The starting design is a 124-residue nanobody directed at a bacterial MoaD family protein.

Target sequence: MDMKVKFFAYIRDYTNSREIEFGYCKTVRELLQRLCKKYGQKFKDRVFKGEELSGEVLILVNGRDIVHLNHLNTTLNEDDEICIFPVIAGG

Starting nanobody: EVQLVESGGGLVKPGGSLRLSCAASGFSIINYALAWFRQAPGKEREFVSAILIGDVTYYADSVKGRFTISRDNAKNSLYLQMNSLRAEDTAVYYCAAGSLRGIWIPDPNSYSYWGQGTLVTVSS

Backbone model:
């Protein structure tokens, strides 16, 4: 089974997709690295700063922000739904 | 002042329909996670449905296929269309809003703003 990855707002400009089915990845880090390879440097620049998350995107796994899980080391399951949103500054 | 005000509750027969509304004031709903929770007498508040930016929706298994969450950003309002109502749907329904950062959608503690509730009674 494939994971479902959904993209929102300006992130869709880099992926040209609202949603894709994507082959299994063990962790959020692996998923994001493979997406960066697929979509290129502009996508990578939004997602990563060096080896860490840039702080410019929110990542939910099955409706739960990875800050409540294990961040980039969050393990994934084959049927997981991953949503990638841009960070929207409050107020 | 931030407010969420629910309306549309009432008495309805099993199999019937009701549409709940939640009007937000004092903030724009567009950047918030919006949710409906419900609480039956003597029970814990339980998650019903949520809608996020980009109209990503989530539903509790008990209501999936029967309830539809939606929002109208221009009217700053959240809605819950409830169809095929059952006796077990009887509860006070609460509208809630919370930040997407750090969210866990079914967790009431993820939501900072709450309405006063509207009563839905499903009875013959």
């Amino acid at each position: 089974m494939d994971m479902k990855v959904k993209f929102f707002a300006y992130i869709r400009d880099y992926t040209n997709s609202r949603e894709i089915e994507f082959g299994y990845c063990k962790t959020v880090r692996e998923l994001l690295q493979r997406l960066c390879k697929k979509y290129g440097q502009k996508f990578k620049d939004r997602v990563f700063k060096g080896e860490e998350l840039s702080g410019e995107v929110l990542i939910l796994v099955n409706g739960r922000d990875i800050v409540h899980l294990n961040h980039l080391n969050t393990t994934l399951n084959e049927d997981d739904e991953i949503c990638i949103f841009p960070v929207i500054a409050g107020g | 002042e931030v407010q969420l005000v629910e309306s549309g509750g009432g008495l309805v027969k099993p199999g019937g329909s009701l549409r709940l509304s939640c009007a937000a004031s004092g903030f724009s709903i567009i950047n918030y996670a919006l949710a409906w929770f419900r609480q039956a007498p003597g029970k814990e508040r339980e998650f019903v449905s949520a809608i996020l930016i980009g109209d990503v929706t989530y539903y509790a298994d008990s209501v999936k296929g029967r309830f539809t969450i939606s929002r109208d950003n221009a009217k700053n309002s959240l809605y819950l269309q409830m169809n095929s109502l059952r006796a077990e749907d009887t509860a006070v329904y609460y509208c809630a809003a919370g930040s997407l950062r750090g969210i866990w959608i079914p967790d009431p503690n993820s939501y900072s703003y709450w309405g006063q509730g509207t009563l839905v009674t499903v009875s013959s």

All structures and binding outcomes here come from computation, not measurement. Residues are numbered sequentially along each chain, not by an antibody scheme.

The nanobody sits on the target mainly through CDR2 and CDR3. In CDR2, Leu52, Ile53 and Val56 gather around target Phe85, while Tyr58 reaches target Gly63 and Glu81. CDR3 residues 101 to 105 lie across target Leu58 and Leu60, on a strand, and follow the loop from Gly63 to Asp65, forming backbone hydrogen bonds with it. In CDR1, Asn31 rests against target Ile88.

Each candidate adds a mutation to the template, meaning the best design so far.

## Candidate 1: Trp104Asp

Binder Trp104, in CDR3, lies against target Arg64. How does Trp104Asp compare with the template?

Prediction: It probably outperforms the template. Asp104 keeps the contact and adds a salt bridge to Arg64, while binder Val56 gains contact with target Cys83. Pairing opposite charges likely explains the gain, and Asp104 is carried forward.

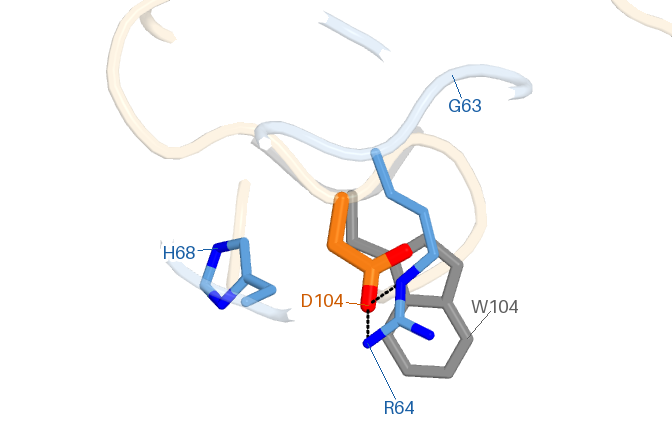
Trp104Asp beside target Gly63, Arg64 and His68, with the old side chain gray, the new one orange and target residues blue. Throughout, dashed lines are the polar contacts of just the one model drawn; the text follows the consensus of the predictions, so the two can differ.

## Candidate 2: Leu100Glu

Binder Leu100, in CDR3, only grazes target Leu58, Leu60 and Asp65. Is it true that Leu100Glu weakens binding?

Prediction: Yes, computed binding is far poorer, and no reliable pose emerges. Even with so little contact, a carboxylate may be costly beside two leucines and an aspartate.

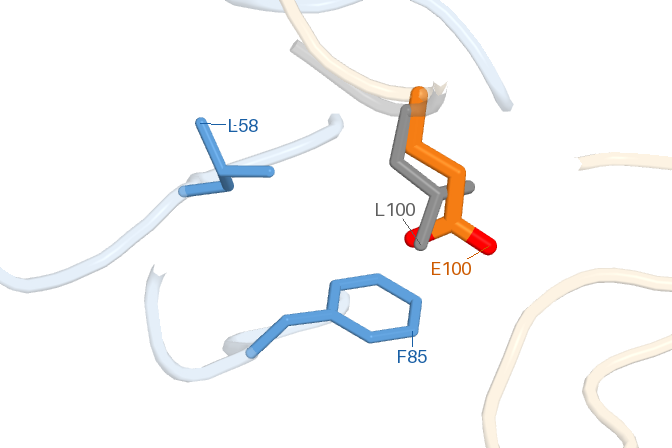
Leu100Glu with target Leu58 and Phe85.

## Candidate 3: Asp104Pro

Binder Asp104 forms a salt bridge with target Arg64. Does Asp104Pro enhance binding?

Prediction: No, it is expected to reduce binding sharply. The nanobody cannot be placed with confidence. Proline removes the charge and may also distort the CDR3 backbone where it follows the target loop.

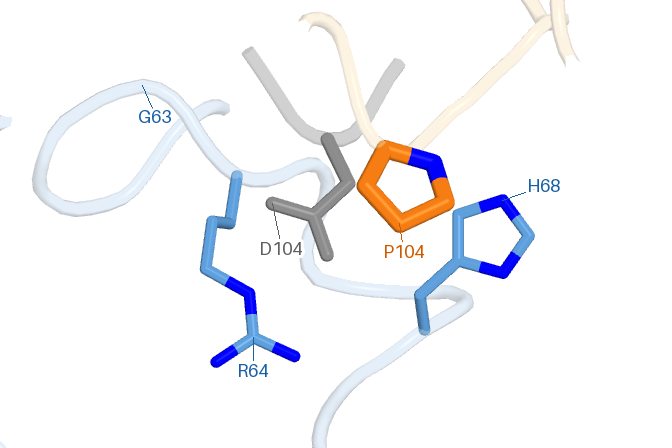
Asp104Pro with target Gly63, Arg64 and His68.

## Candidate 4: Asp104Thr

Threonine offers a small, neutral, polar replacement for the binder aspartate facing target Arg64. Would Asp104Thr be a step backward?

Prediction: Yes, modelled binding worsens, and the pose is uncertain. A hydroxyl apparently cannot stand in for a negative charge.

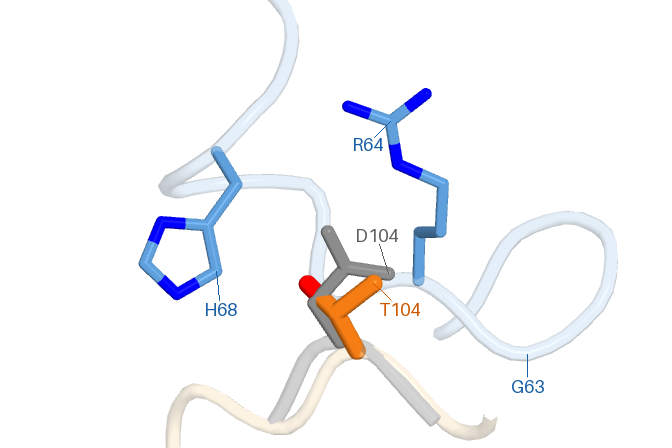
Asp104Thr with target Gly63, Arg64 and His68.

## Candidate 5: Asp104Phe

Asp104Phe trades the binder's charged partner for target Arg64 for an aromatic ring. Would the nanobody hold on more firmly?

Prediction: No, its expected hold is much weaker, with no dependable pose. Rings can stack against arginine, but here that seems a poor substitute for the salt bridge.

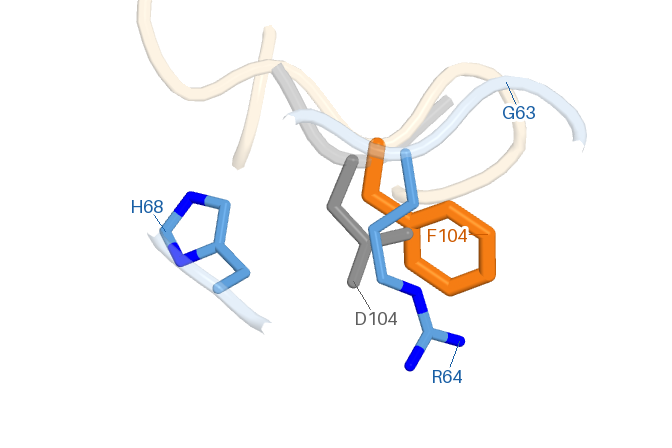
Asp104Phe with target Gly63, Arg64 and His68.

## Candidate 6: Leu52Glu

Binder Leu52, in CDR2, presses against Phe85 on a target strand. How does Leu52Glu fare against the template?

Prediction: It probably falls far short. No trustworthy pose is found. The likely cost is replacing a hydrophobic contact with a charge that prefers water.

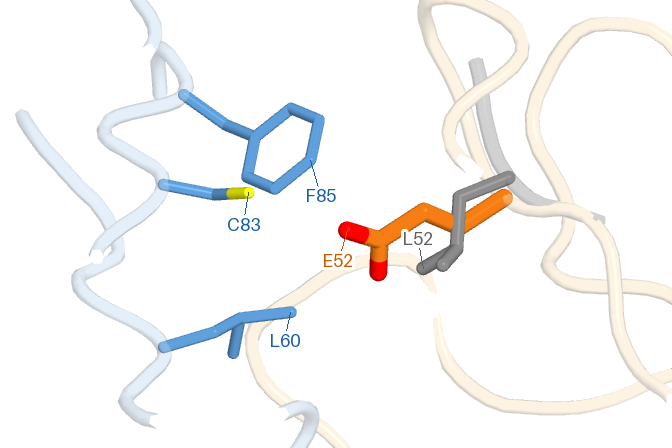
Leu52Glu, laid onto the template's pose, with target Leu60, Cys83 and Phe85.

## Candidate 7: Ile103Arg

Binder Ile103, in CDR3, rests on target Leu60 and shares a backbone-to-backbone hydrogen bond with target Asp65. Would a colleague be justified in expecting poorer binding from Ile103Arg?

Prediction: Yes, computed binding is much poorer, and the pose is unresolved. Although Asp65 is nearby, a long, charged side chain probably suits the nonpolar surface of Leu60 badly.

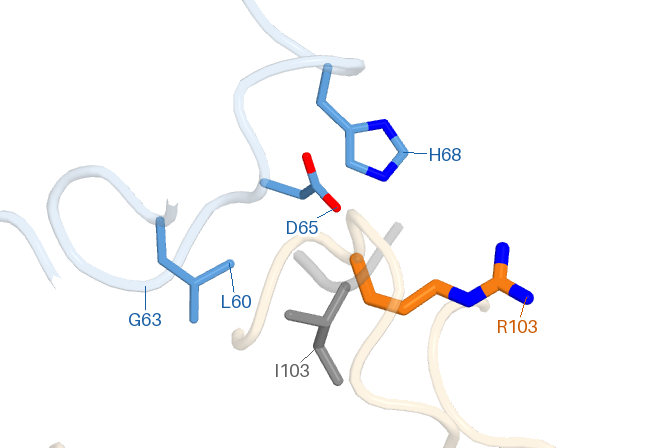
Ile103Arg, laid onto the template's pose, with target Leu60, Gly63, Asp65 and His68.

## Candidate 8: Ile103Glu

Ile103Glu puts a negative charge where the binder's isoleucine meets target Leu60 and Asp65. Does it strengthen binding?

Prediction: No, modelled binding drops steeply, without a reliable pose. Both charges fare badly, which suggests that this position needs hydrophobic character.

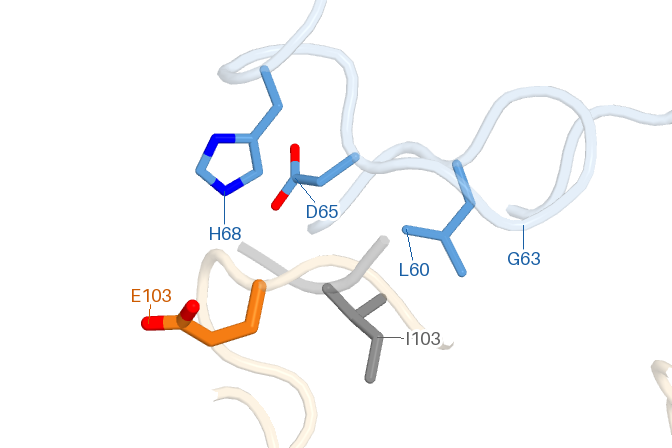
Ile103Glu with target Leu60, Gly63, Asp65 and His68.

## Candidate 9: Asp104His

Binder Asp104 both touches target Arg64 and pairs with its charge. Would Asp104His be a setback?

Prediction: Yes, binding is expected to worsen. His104 still lies against Arg64, but the salt bridge is gone. Every alternative tried here lacks a negative charge and trails aspartate, pointing to charge as the advantage.

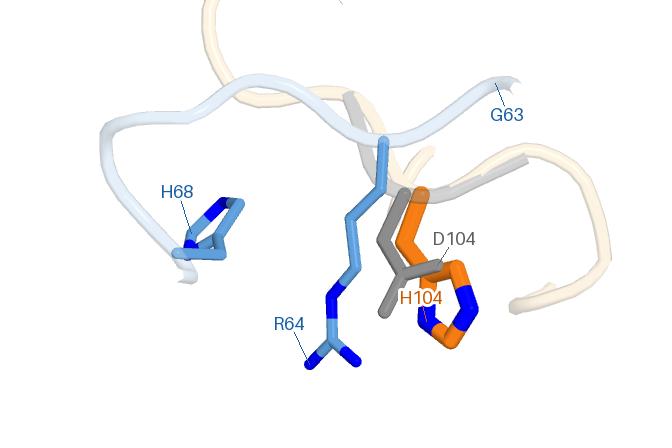
Asp104His with target Gly63, Arg64 and His68.

## Candidate 10: Gly102Ser

The backbone of binder Gly102, in CDR3, hydrogen-bonds to target Asp65 and to His68 in the adjoining helix. Would Gly102Ser give a firmer grip?

Prediction: No, the computed grip is far weaker, and no convincing pose forms. There may be no room for a side chain, or the hydrogen bonds may require a backbone shape that glycine adopts most easily.

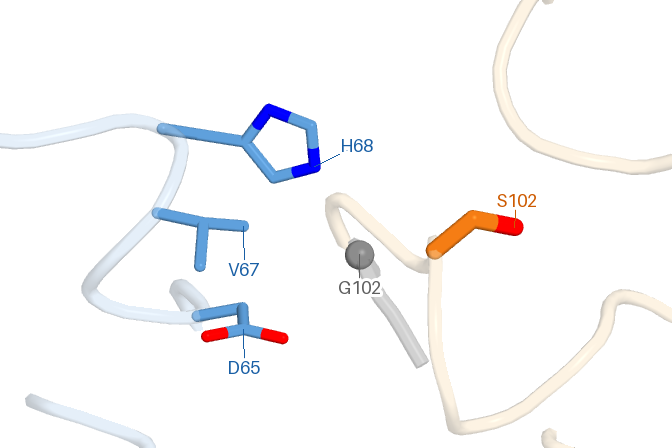
Gly102Ser with target Asp65, Val67 and His68.

## Candidate 11: Ile103Thr

Binder Ile103 covers target Leu60, and threonine is similarly branched but smaller and more polar. How does Ile103Thr measure up to the template?

Prediction: It probably underperforms, and its placement is uncertain. The loss is milder than with arginine or glutamate, consistent with a hydrophobic site that tolerates charge least.

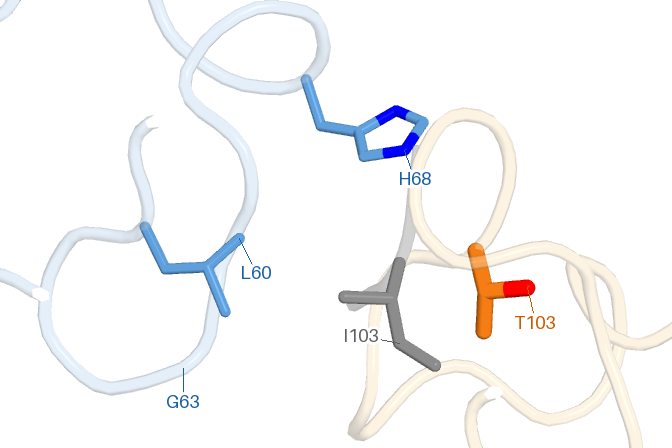
Ile103Thr with target Leu60, Gly63 and His68.

## Candidate 12: Ile53Pro

Binder Ile53, in CDR2, sits against target Phe85. Is it true that Ile53Pro binds more poorly than the template?

Prediction: No, it is expected to bind far more strongly. Pro53 only brushes target Phe8 and Phe85, so the contacts do not explain the gain. Proline may hold CDR2 in a favorable shape. It joins Asp104 in the template.

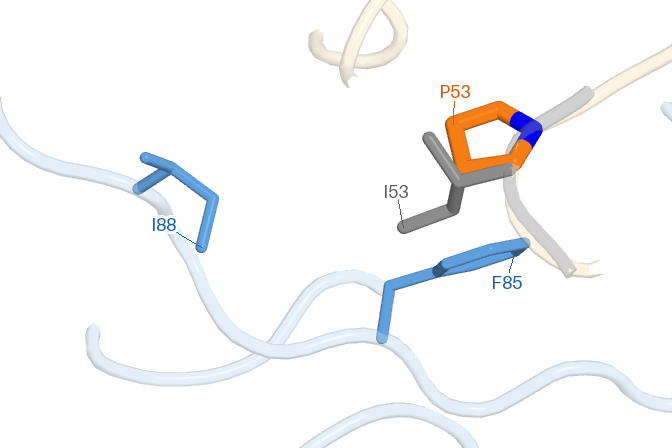
Ile53Pro with target Phe85 and Ile88.

## Candidate 13: Leu52Ile

Binder Leu52 contacts target Phe85, and isoleucine has the same size with different branching. Does Leu52Ile enhance binding?

Prediction: No, computed binding is about the same. Ile52 also meets Phe85, suggesting that hydrophobicity matters more than exact shape here. The template keeps leucine.

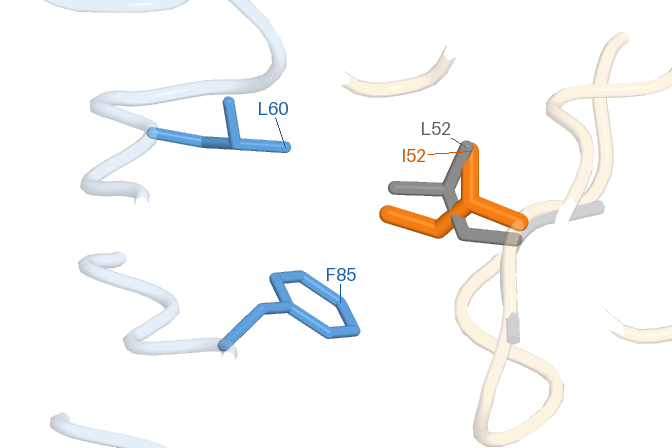
Leu52Ile with target Leu60 and Phe85.

## Candidate 14: Arg101Tyr

Binder Arg101, in CDR3, leans on target Leu58. Would Arg101Tyr be a step backward?

Prediction: Yes, modelled binding worsens. Tyr101 still touches Leu58, so the contacts offer no clear reason. Arginine's flexibility or charge may suit the site better.

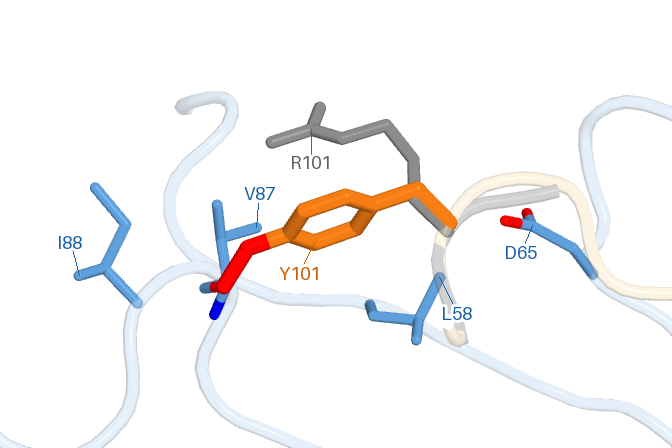
Arg101Tyr with target Leu58, Asp65, Val87 and Ile88.

## Candidate 15: Ile105Phe

Binder Ile105, in CDR3, lies against target Gly63, and their backbones share a hydrogen bond. With Ile105Phe, would the nanobody hold on more firmly?

Prediction: Yes, the computed hold is firmer. Phe105 stays against Gly63, though the backbone bond is lost. Binder Tyr58 gains a hydrogen bond to the Gly63 backbone, and binder Leu100 settles onto target Leu58. A flat ring may fit well over glycine and help neighboring residues seat. Phe105 is carried forward.

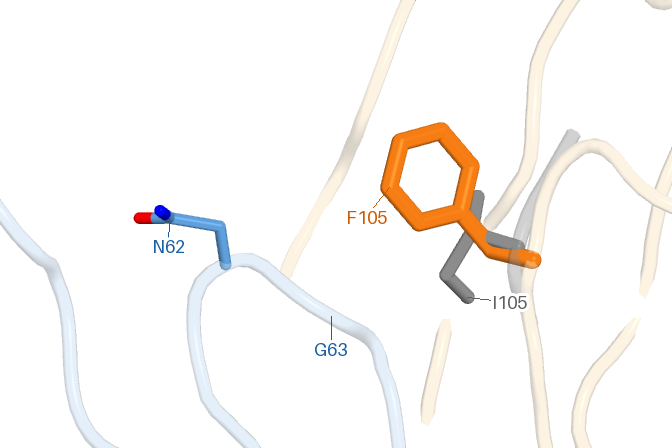
Ile105Phe with target Asn62 and Gly63.

## Candidate 16: Tyr58Gln

Binder Tyr58, in CDR2, touches target Asn62, Gly63 and Glu81, and hydrogen-bonds to Glu81 and the Gly63 backbone. How does Tyr58Gln compare with the template?

Prediction: It probably underperforms by a wide margin. Gln58 makes only a hydrogen bond to the Asn62 backbone, while binder Phe105 gains contact with target Arg64. These apparently cannot replace tyrosine's packing and hydrogen bonds.

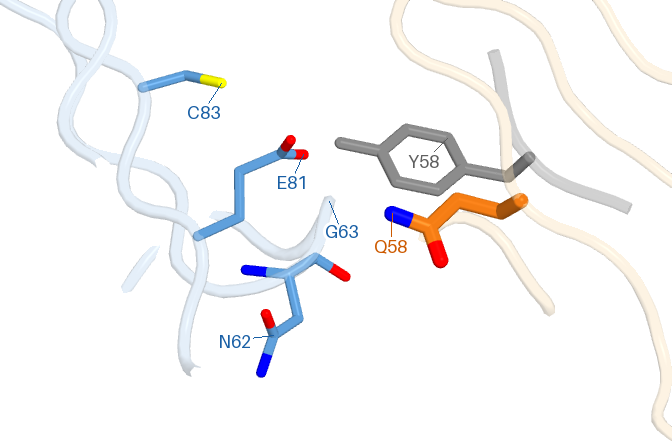
Tyr58Gln with target Asn62, Gly63, Glu81 and Cys83.

## Candidate 17: Pro53Asp

Binder Pro53 makes light contact with target Phe8 and Phe85. If a colleague expects Pro53Asp to weaken binding, should you agree?

Prediction: Yes, modelled binding is weaker. Asp53 lies against Phe85, but binder Leu100 loses its contact with target Leu58. Isoleucine and aspartate both touch Phe85 more yet trail proline, which fits a role for loop shape.

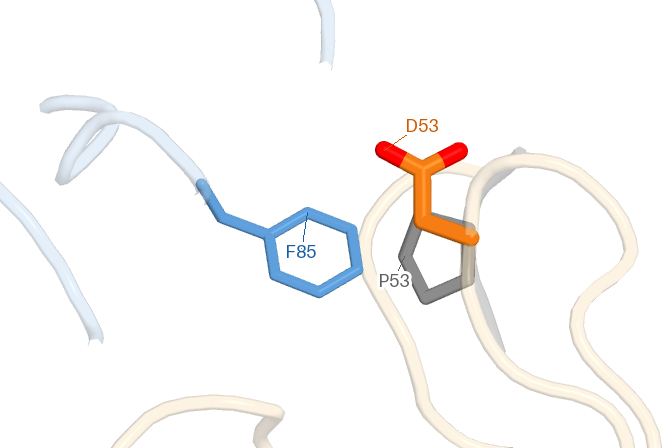
Pro53Asp with target Phe85.

## Candidate 18: Tyr58Phe

Binder Tyr58 hydrogen-bonds to target Glu81 and the Gly63 backbone, and Tyr58Phe removes just its hydroxyl. Does this enhance binding?

Prediction: No, it is expected to reduce binding. Phe58 stays against target Asn62 and Gly63 but loses the hydrogen bonds and the Glu81 contact. The drop is smaller than with glutamine, suggesting that ring and hydroxyl both contribute.

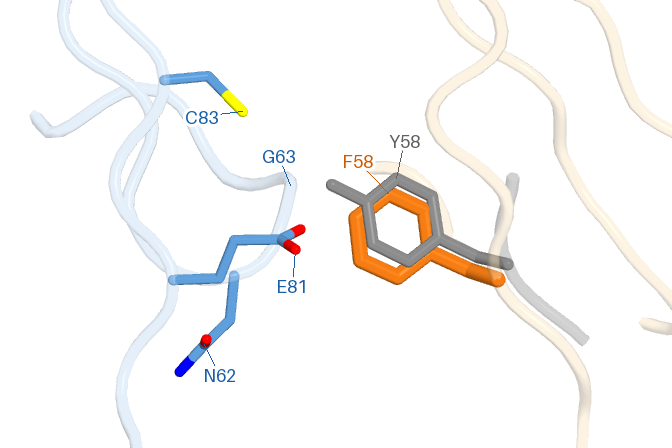
Tyr58Phe with target Asn62, Gly63, Glu81 and Cys83.

## What the target wants

The best design is candidate 15, which combines Trp104Asp, Ile53Pro and Ile105Phe. It has a confidently modelled interface and is predicted to bind far better than the start.

Its sequence: EVQLVESGGGLVKPGGSLRLSCAASGFSIINYALAWFRQAPGKEREFVSAILPGDVTYYADSVKGRFTISRDNAKNSLYLQMNSLRAEDTAVYYCAAGSLRGIDFPDPNSYSYWGQGTLVTVSS

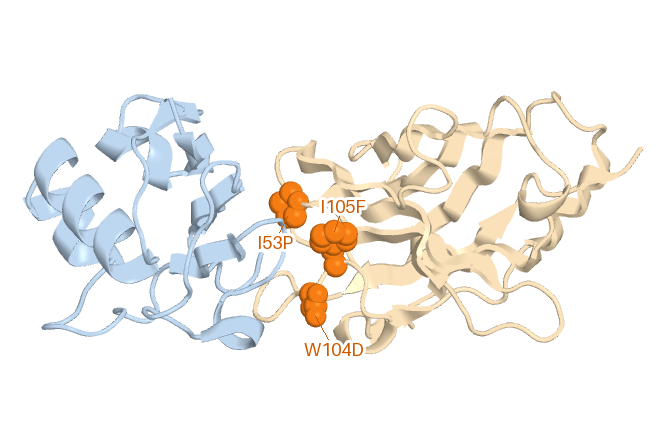
The whole final complex, with the target pale blue, the binder pale orange and side chains that differ from the start as orange spheres.

Over the target's strands, the predictions favor hydrophobic binder residues: leucine or isoleucine at 52 against Phe85, Leu100 against Leu58 and Phe85, and Ile103 against Leu60. They prefer proline at binder position 53, perhaps for loop shape, and arginine over tyrosine at 101. Binder Asn31, Val56 and Pro106 also make contact, but their preferences are untested.

Along the target loop from Asn62 to Asp65, the predictions favor specific partners. Binder Tyr58 supplies a ring and a hydroxyl for Gly63 and nearby Glu81, binder Gly102 brings its backbone to Asp65 and His68, binder Asp104 answers the charge of Arg64, and binder Phe105 covers Gly63.

The changes they disfavor in the binder are glutamate at 52 or 100, aspartate at 53, charged or polar residues at 103, even a small serine at 102, and loss of either the hydroxyl at 58 or the negative charge at 104.